Edits to a nanobody modelled against succinate dehydrogenase assembly factor 2 from Teredinibacter turnerae

Target sequence: MDINRLRWASRRGMLELDLVLLPFLENHFHSLNAEDQRFFETLLECEDQDLFNWFLRKNLPDDENLRRIVTIILSHTGLQDGR

Starting nanobody and initial reference, numbered sequentially along the chain: QVQLVESGGGSVQPGGSLRLSCVVSGYTSHIKQTGWFRQVPGKGLEWVSGIITRDGTTYYADSVKGRFTISQDNAKNTVYLQMNSLKPEDTAMYYCAARRRDPYTGRLKDYWGKGTQVTVSS

This is the structural model for those sequences.
């Protein structure tokens, strides 16, 4: 897994998404097992509209693997913080 | 079905300037972002700079901030890297890369050029 390619792919040019994806990549990606790292890579192939819907509107993806990695990312962001 | 061709590499003295070009051809619709990477032989790829096609938002690695400028001319399907104040450590093969949305699957796919050599030496 090439971290420099992941950094490039995580920079969506949309502040809301950059504030979710970049901190997760830098602080938590390395702690994922190999399978979840592959799910993160697959997540970065998705369109910004889908990512926005999943992270900001909390409408989880139907796909089991994407749902798993989205849930992990949300557990590390302030979007779940404070209840 | 997307091809990227880099040009503008060459040899320059320290403190000099070069401008790299990346021409994107084939299916150029739905390109989300373009970026520059570099590689020194025996080392991994280093991300250098990126630009978001739709709005022109730019990103830079700390090692090149203030010296390099990425820009685009979407009418020509071309992305540029202006490199000023070049240092010997900037010597590398420079690659252009693009991420394009597949209109059938909605997934982004990466495409790479073959690279252009930049050499900074006395």
């Amino acid at each position: 897994m090439d971290i420099n390619r992941l950094r490039w792919a995580s920079r969506r040019g949309m502040l809301e998404l950059d504030l979710v994806l970049l901190p997760f990549l830098e602080n938590h990606f390395h702690s994922l097992n190999a399978e979840d790292q592959r799910f993160f890579e697959t997540l970065l192939e998705c369109e910004d509209q889908d990512l926005f819907n999943w992270f900001l509107r909390k409408n989880l993806p139907d796909d089991e693997n994407l749902r798993r990695i989205v849930t992990i990312i949300l557990s590390h962001t302030g979007l779940q913080d404070g209840r | 079905q997307v091809q990227l061709v880099e040009s503008g590499g060459g040899s320059v003295q320290p403190g000099g300037s070069l401008r790299l070009s990346c021409v994107v051809s084939g299916y150029t619709s739905h390109i989300k972002q373009t970026g520059w990477f570099r590689q020194v032989p025996g080392k991994g790829l280093e991300w250098v700079s990126g630009i978001i096609t739709r709005d022109g938002t730019t990103y830079y690695a700390d090692s090149v901030k203030g010296r390099f400028t990425i820009s685009q001319d979407n009418a020509k399907n071309t992305v540029y890297l202006q490199m000023n104040s070049l240092k010997p450590e900037d010597t590398a093969m420079y690659y252009c890369a693009a991420r394009r949305r597949d209109p059938y699957t909605g997934r982004l796919k990466d495409y790479w050029g073959k690279g252009t050599q930049v050499t900074v030496s006395s």

Every structure and every gain, loss or lack of change described here was computed rather than measured.

1. Q33K replaced the binder's CDR1 Gln33, which lay against target Trp8 and hydrogen-bonded to the backbone of target Trp8 and Arg11. Predicted affinity was higher, and the variant became the reference. Lys33 kept these contacts, and its charged amine may be a better donor to backbone carbonyls. Elsewhere, binder Arg99 gained a hydrogen bond to the target Ala9 backbone and binder Leu108 reached target Cys46, while binder Lys32 lost its interactions with target Arg12 and Asp48.

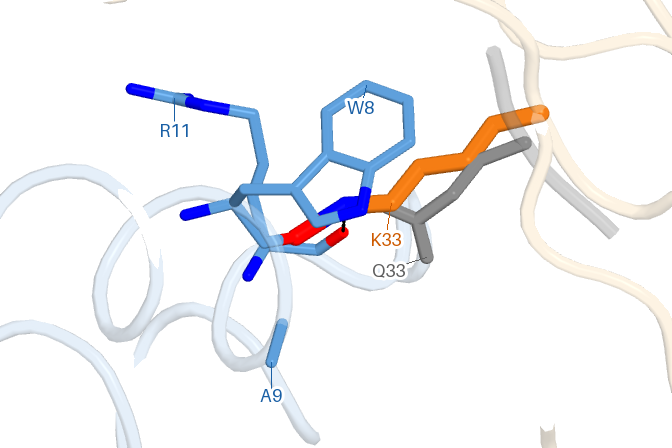
Q33K beside target Trp8, Ala9 and Arg11, with the old side chain gray, the new one orange and target residues blue. The close-ups each come from a single predicted structure, whose polar contacts are dashed; the text goes by what most predictions agree on, which may be fewer bonds.

2. K33M exchanged the lysine bonded to the backbone of target Trp8 and Arg11 for methionine. The variant was a far poorer predicted binder and could not be placed reliably on the target. Methionine is similarly long and flexible but cannot donate side-chain hydrogen bonds, suggesting that the polar tip mattered.

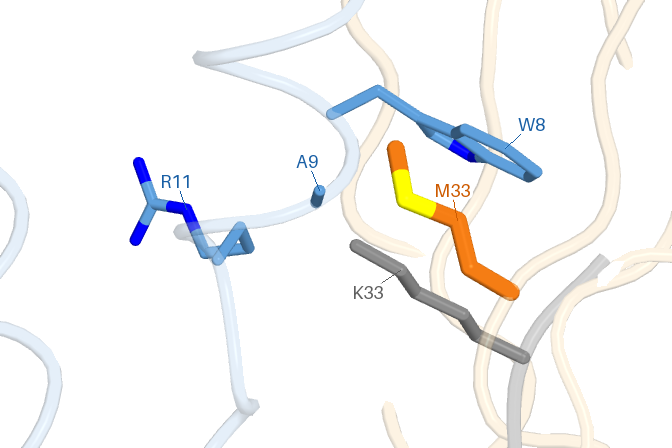
K33M with target Trp8, Ala9 and Arg11.

3. K33N was combined with G106D, R107F and L108F in CDR3. Binder Lys33 had engaged target Trp8 and Arg11, and Gly106 had grazed target Glu45 and Glu47. Arg107 and Leu108 had rested on target Glu45, with Leu108 also bonding to it backbone to backbone and touching target Cys46. The set was predicted to impair binding severely, and no dependable pose emerged. Asparagine may be too short at 33, and the CDR3 edits made the loop more negative beside an acidic patch.

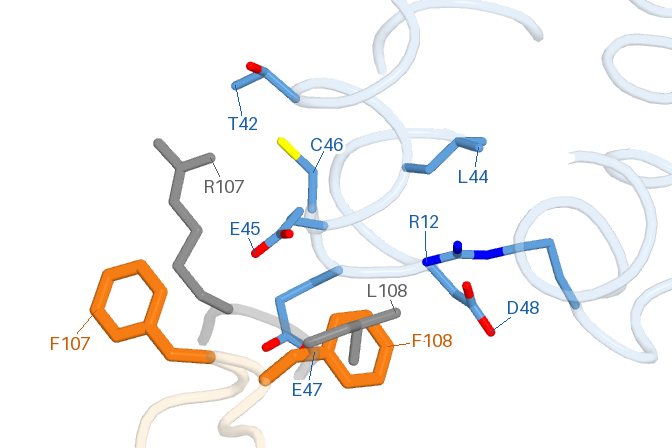
L108F and R107F near target Glu45, Cys46 and Glu47.

4. K33F put an aromatic ring in place of the binder lysine that contacted target Trp8 and Arg11. Predicted affinity was much lower, and the binding mode was uncertain. As with methionine, a nonpolar side chain apparently could not substitute for hydrogen bonds to the target backbone, even next to a tryptophan.

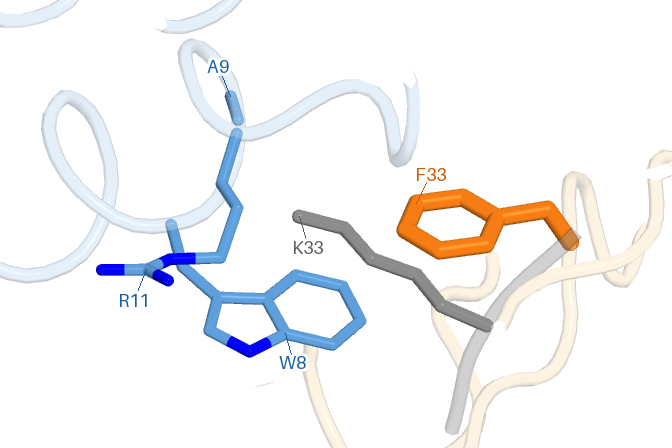
K33F with target Trp8, Ala9 and Arg11.

5. G35E, I52T, R99S and D110Q were made together. Binder Gly35 had only brushed target Trp8, Ile52 in CDR2 had rested on target Gly13, and Asp110 in CDR3 was by then hydrogen-bonded to target Trp8. Arg99 had lain across target Trp8 and Ala9, bonding to the backbone of target Ala9 and Leu44. By the score the variant was far inferior, with no credible complex. Serine probably could not span the arginine's contacts, although any of the edits may have contributed.

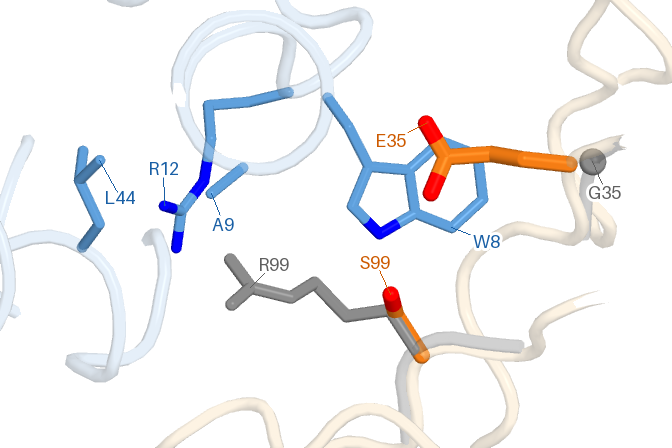
R99S and G35E, laid onto the earlier pose, with target Trp8, Ala9, Arg12 and Leu44.

6. T34G altered a CDR1 threonine at the fringe of target Trp8, and R101F removed a CDR3 arginine salt-bridged to target Glu47. The pair was predicted to improve binding and was carried forward in the new reference. Binder Gly34 remained marginal, Phe101 lay against target Glu47, and framework Phe37 gained contact with target Asn4. The salt bridge was evidently dispensable. The ring may cover the glutamate's aliphatic portion, or glycine may relax the backbone next to Lys33.

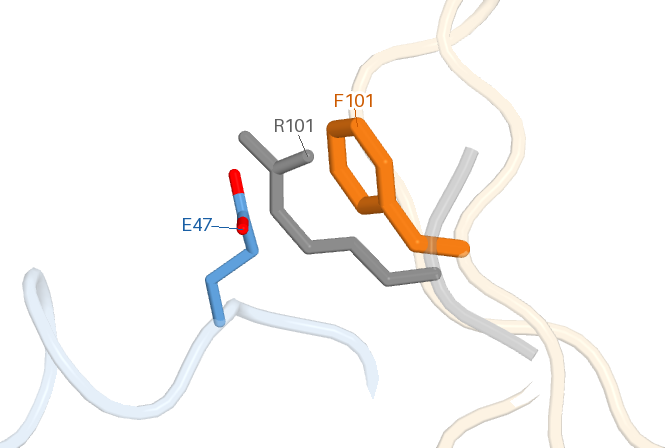
R101F with target Glu47.

7. G35W enlarged the binder glycine bordering target Trp8, while F101H replaced the ring resting on target Glu47. The result was a poorer predicted binder. In a changed pose, binder Trp35 packed against target Trp8 and His101 had no persistent contact. The bulky indole may have displaced the nanobody.

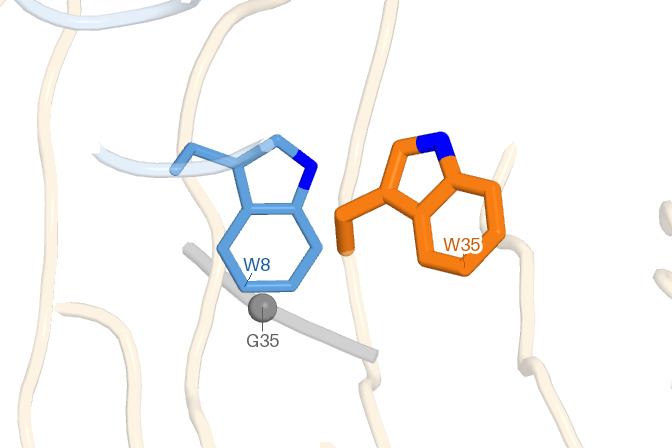
G35W with target Trp8.

8. R99I replaced the CDR3 arginine that covered target Trp8 and Ala9, bonded to the backbone of target Ala9 and Leu44, and sat near the like-charged target Arg12. Predicted affinity fell sharply. Binder Ile99 retained only the packing on target Trp8, although Asp110 gained a salt bridge with target Arg5. The arginine's reach and hydrogen bonds therefore appeared to outweigh any charge repulsion.

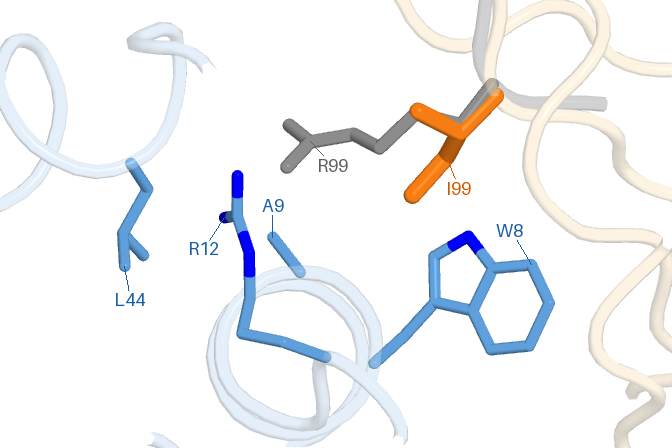
R99I with target Trp8, Ala9, Arg12 and Leu44.

9. G35Q and L108K changed the binder glycine beside target Trp8 and the leucine contacting target Glu45 and Cys46. Predicted affinity was essentially unchanged, and the reference was retained. The pose shifted, with binder Gln35 packing on and hydrogen-bonding to target Trp8. Lys108 bonded to the target Glu45 backbone and engaged target Glu47 through its own backbone and a salt bridge. These polar contacts may only have offset the leucine's lost packing.

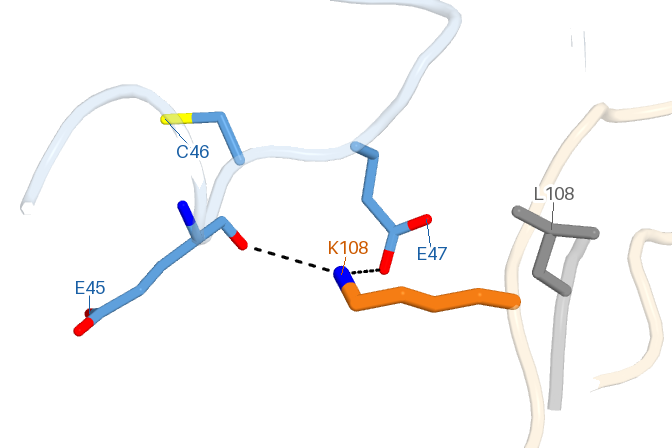
L108K with target Glu45, Cys46 and Glu47, the old binder laid onto the new pose.

10. Y59S shortened the CDR2 tyrosine lying against target Arg11, and D110G removed the binder carboxylate bonded to target Trp8. The variant was far inferior by the score, and its placement was unreliable. Both edits stripped away contacting side chains, so either or both could have been responsible.

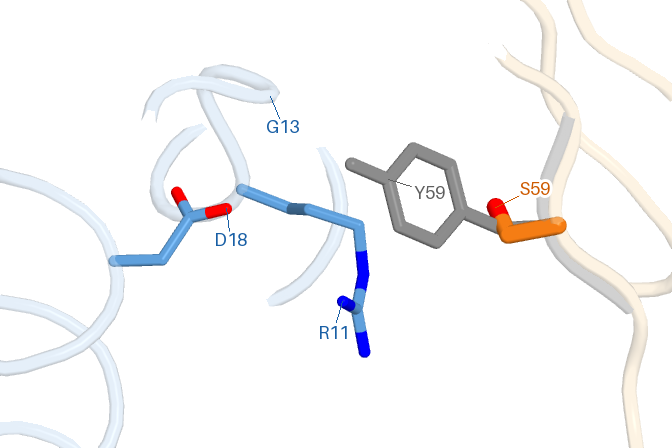
Y59S, laid onto the earlier pose, with target Arg11, Gly13 and Asp18.

11. G35V, Y59W, A97W and A98M each enlarged a binder residue. Tyr59 had contacted target Arg11, Ala97 in CDR3 had packed on target Trp8, and Gly35 and Ala98 had lain just within reach of it. A large drop in predicted affinity followed, without a well-defined pose. Crowding around target Trp8 was a plausible cause.

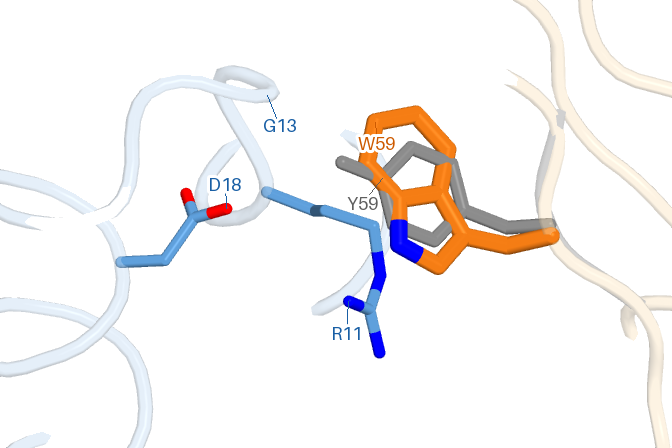
Y59W, laid onto the earlier pose, with target Arg11, Gly13 and Asp18.

12. G35Y, Y59F, R99Y and F101A changed the binder's glycine near target Trp8, tyrosine on target Arg11, arginine spanning target Trp8, Ala9 and Leu44, and phenylalanine on target Glu47. This was a much poorer predicted binder, and it docked differently. Binder Tyr35 met target Trp8, Phe59 touched target Arg7, Trp8 and Arg11, Tyr99 hydrogen-bonded to target Asp48, and Ala101 made no lasting contact. The new aromatic packing apparently did not compensate for the interactions given up.

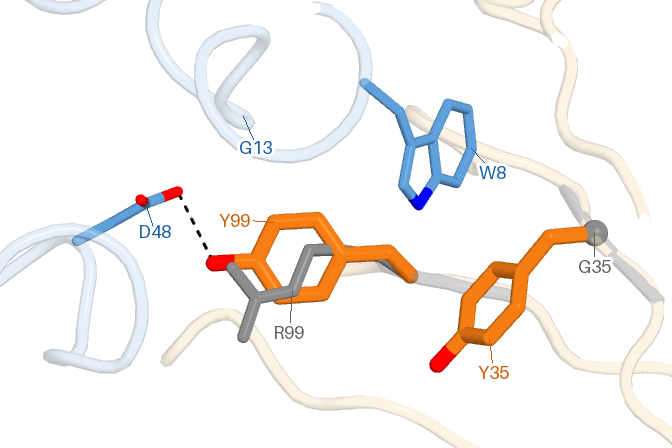
R99Y and G35Y with target Trp8, Gly13 and Asp48, the old binder laid onto the new pose.

13. I52P replaced the binder isoleucine on target Gly13, and D110E lengthened the aspartate bonded to target Trp8. Predicted affinity was lower. Binder Pro52 lost contact, while Glu110 traded the hydrogen bond for packing on target Trp8 and a salt bridge with target Arg5. Binder Arg99 also lost its bond to target Ala9, and Leu108 left target Cys46. These scattered losses may have outweighed the new ion pair.

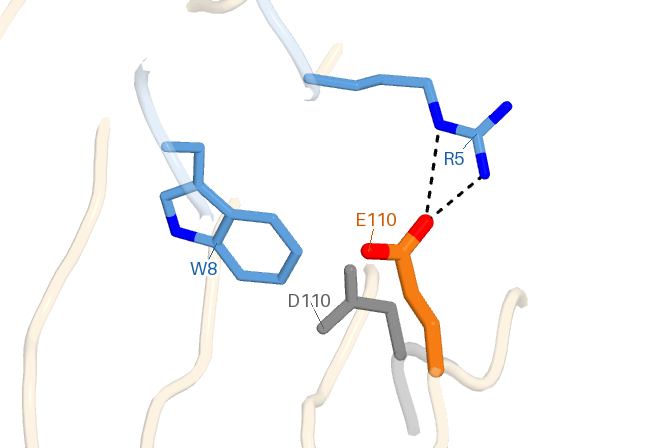
D110E with target Arg5 and Trp8.

14. G50S in CDR2 accompanied R100I, D102N and Y104E in CDR3, all at binder positions without sustained target contact. The variant was superior by the score and became the reference. Ser50 now packed against target Trp8, while the edited CDR3 residues stayed clear of the target and Arg99 lost its bond to target Ala9. Serine may have filled a small gap, but indirect effects on CDR3 could not be excluded.

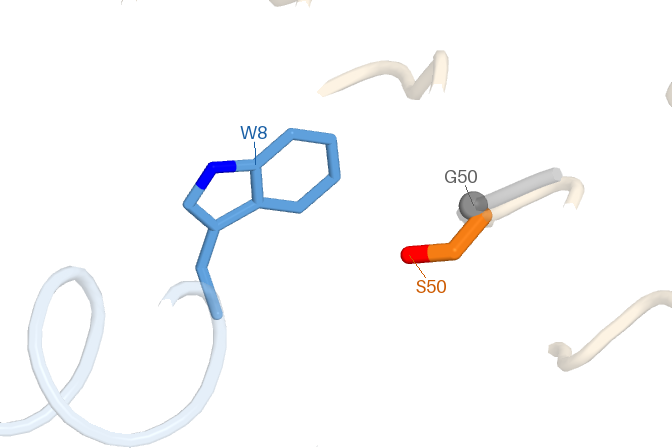
G50S with target Trp8.

15. K33L, G34V, L108Y and D110G were tested together. Binder Lys33 had bonded to the backbone of target Trp8 and Arg11, Gly34 had skirted target Trp8, Leu108 had contacted target Glu45 and Cys46, and Asp110 had bonded to target Trp8. The combination was predicted to impair binding greatly and gave no trustworthy pose. Loss of the donor at 33 might have sufficed, as in variants 2 and 4.

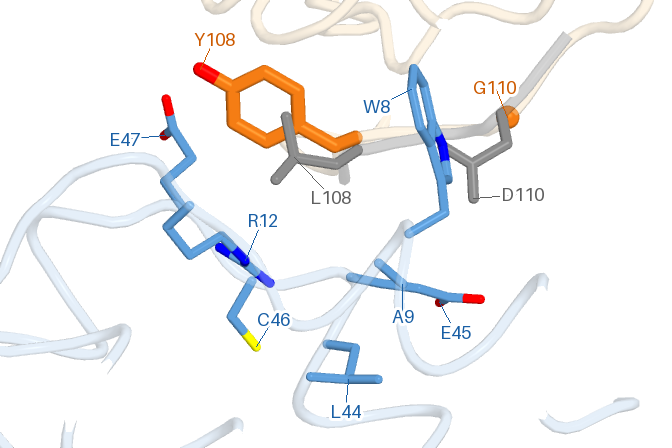
L108Y and D110G, laid onto the earlier pose, with target Trp8, Glu45, Cys46 and Glu47.

16. K33Q, G34T, S50G and F101R restored starting residues. In the reference, Lys33 had engaged target Trp8 and Arg11, Gly34 had bordered target Trp8, Ser50 had packed on it, and Phe101 had covered target Glu47. The variant was inferior by the score. Binder Gln33 missed target Arg11, Gly50 made no stable contact, Leu108 left target Cys46, and Asp110 exchanged its bond to target Trp8 for a salt bridge with target Arg5. Arg101 regained its salt bridge with target Glu47. The result suggested that the retained CDR3 edits from variant 14 did not explain the accumulated gain alone.

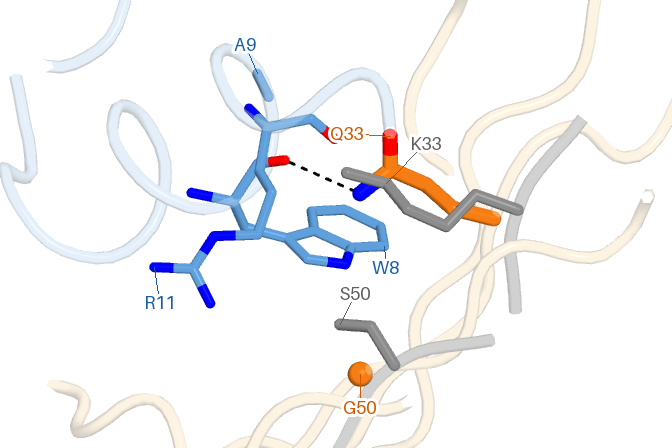
K33Q and S50G with target Trp8, Ala9 and Arg11.

17. Y59W, A98P, R99Y and F101S altered the binder residues that had respectively contacted target Arg11, grazed target Trp8, spanned target Trp8, Ala9 and Leu44, and rested on target Glu47. Predicted affinity was far lower, and the model did not settle on a convincing pose. Losing Arg99 was a likely contributor, given variant 8, and proline may also have distorted the base of CDR3.

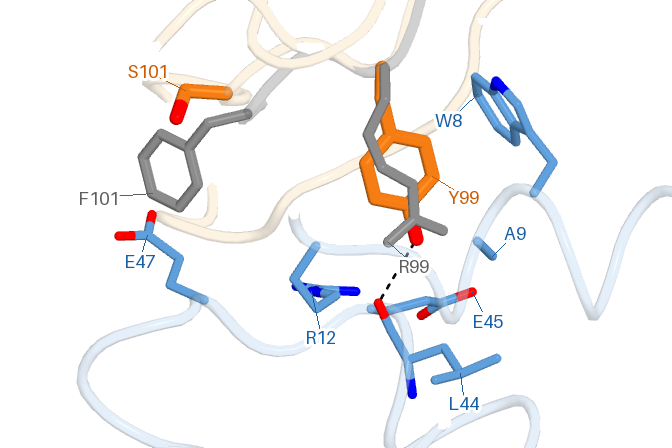
R99Y and F101S with target Trp8, Ala9, Arg12, Leu44 and Glu47.

18. I52V trimmed the binder side chain on target Gly13, and D110N neutralized the aspartate bonded to target Trp8. Although conservative, the edits gave a far poorer predicted binder with an unresolved orientation. Valine may fall short of the target, and an amide is a weaker acceptor than a carboxylate, but the contacts did not explain so large a loss.

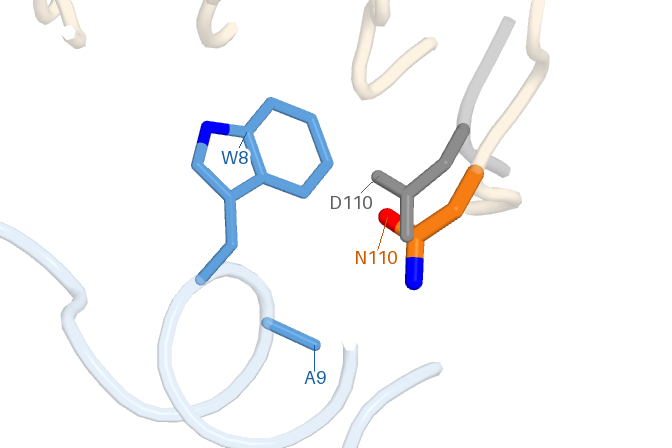
D110N with target Trp8 and Ala9.

Variant 14 was the best design overall, carrying Q33K, T34G, G50S, R100I, R101F, D102N and Y104E. It was a far better predicted binder than the starting nanobody, with a confidently modelled interface.

Final sequence: QVQLVESGGGSVQPGGSLRLSCVVSGYTSHIKKGGWFRQVPGKGLEWVSSIITRDGTTYYADSVKGRFTISQDNAKNTVYLQMNSLKPEDTAMYYCAARIFNPETGRLKDYWGKGTQVTVSS

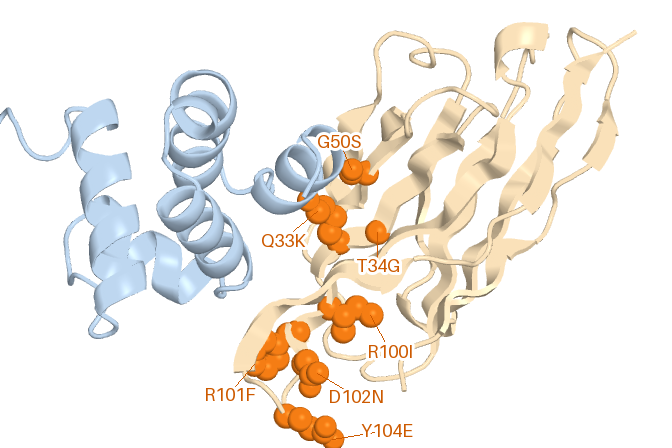
The final complex, with the target pale blue, the binder pale orange and side chains differing from the start as orange spheres.

The predictions favored a binder built around target Trp8, with Phe37, the small Ser50 and Ala97 packed against it and Asp110 hydrogen-bonded to it. Single edits gave the clearest preferences at binder positions 33 and 99, both suited by long, cationic hydrogen-bond donors. Lys33 reached the backbone of target Trp8 and Arg11, and Arg99 crossed target Trp8 and Ala9 to the Leu44 backbone.

Support for the surrounding positions came from combined edits or modelled contacts alone. Target Arg11 and Gly13 were covered by the binder's aromatic Tyr59 and aliphatic Ile52, with Arg54 bonding to the target Gly13 backbone and pairing with target Asp48. The acidic target stretch from Glu45 to Glu47 accepted nonpolar Phe101 and Leu108 alongside cationic Arg107. Framework Leu45 and Trp112 met target Asn4 and Arg5.

The predictions argued against nonpolar residues at binder position 33 and against replacing Arg99. Less directly, they discouraged bulk at 35 and 97 and changes at 52, 59 or 110. Added salt bridges were no guarantee of higher predicted affinity, which appeared to depend more on a close fit around target Trp8 and hydrogen bonds to the target backbone.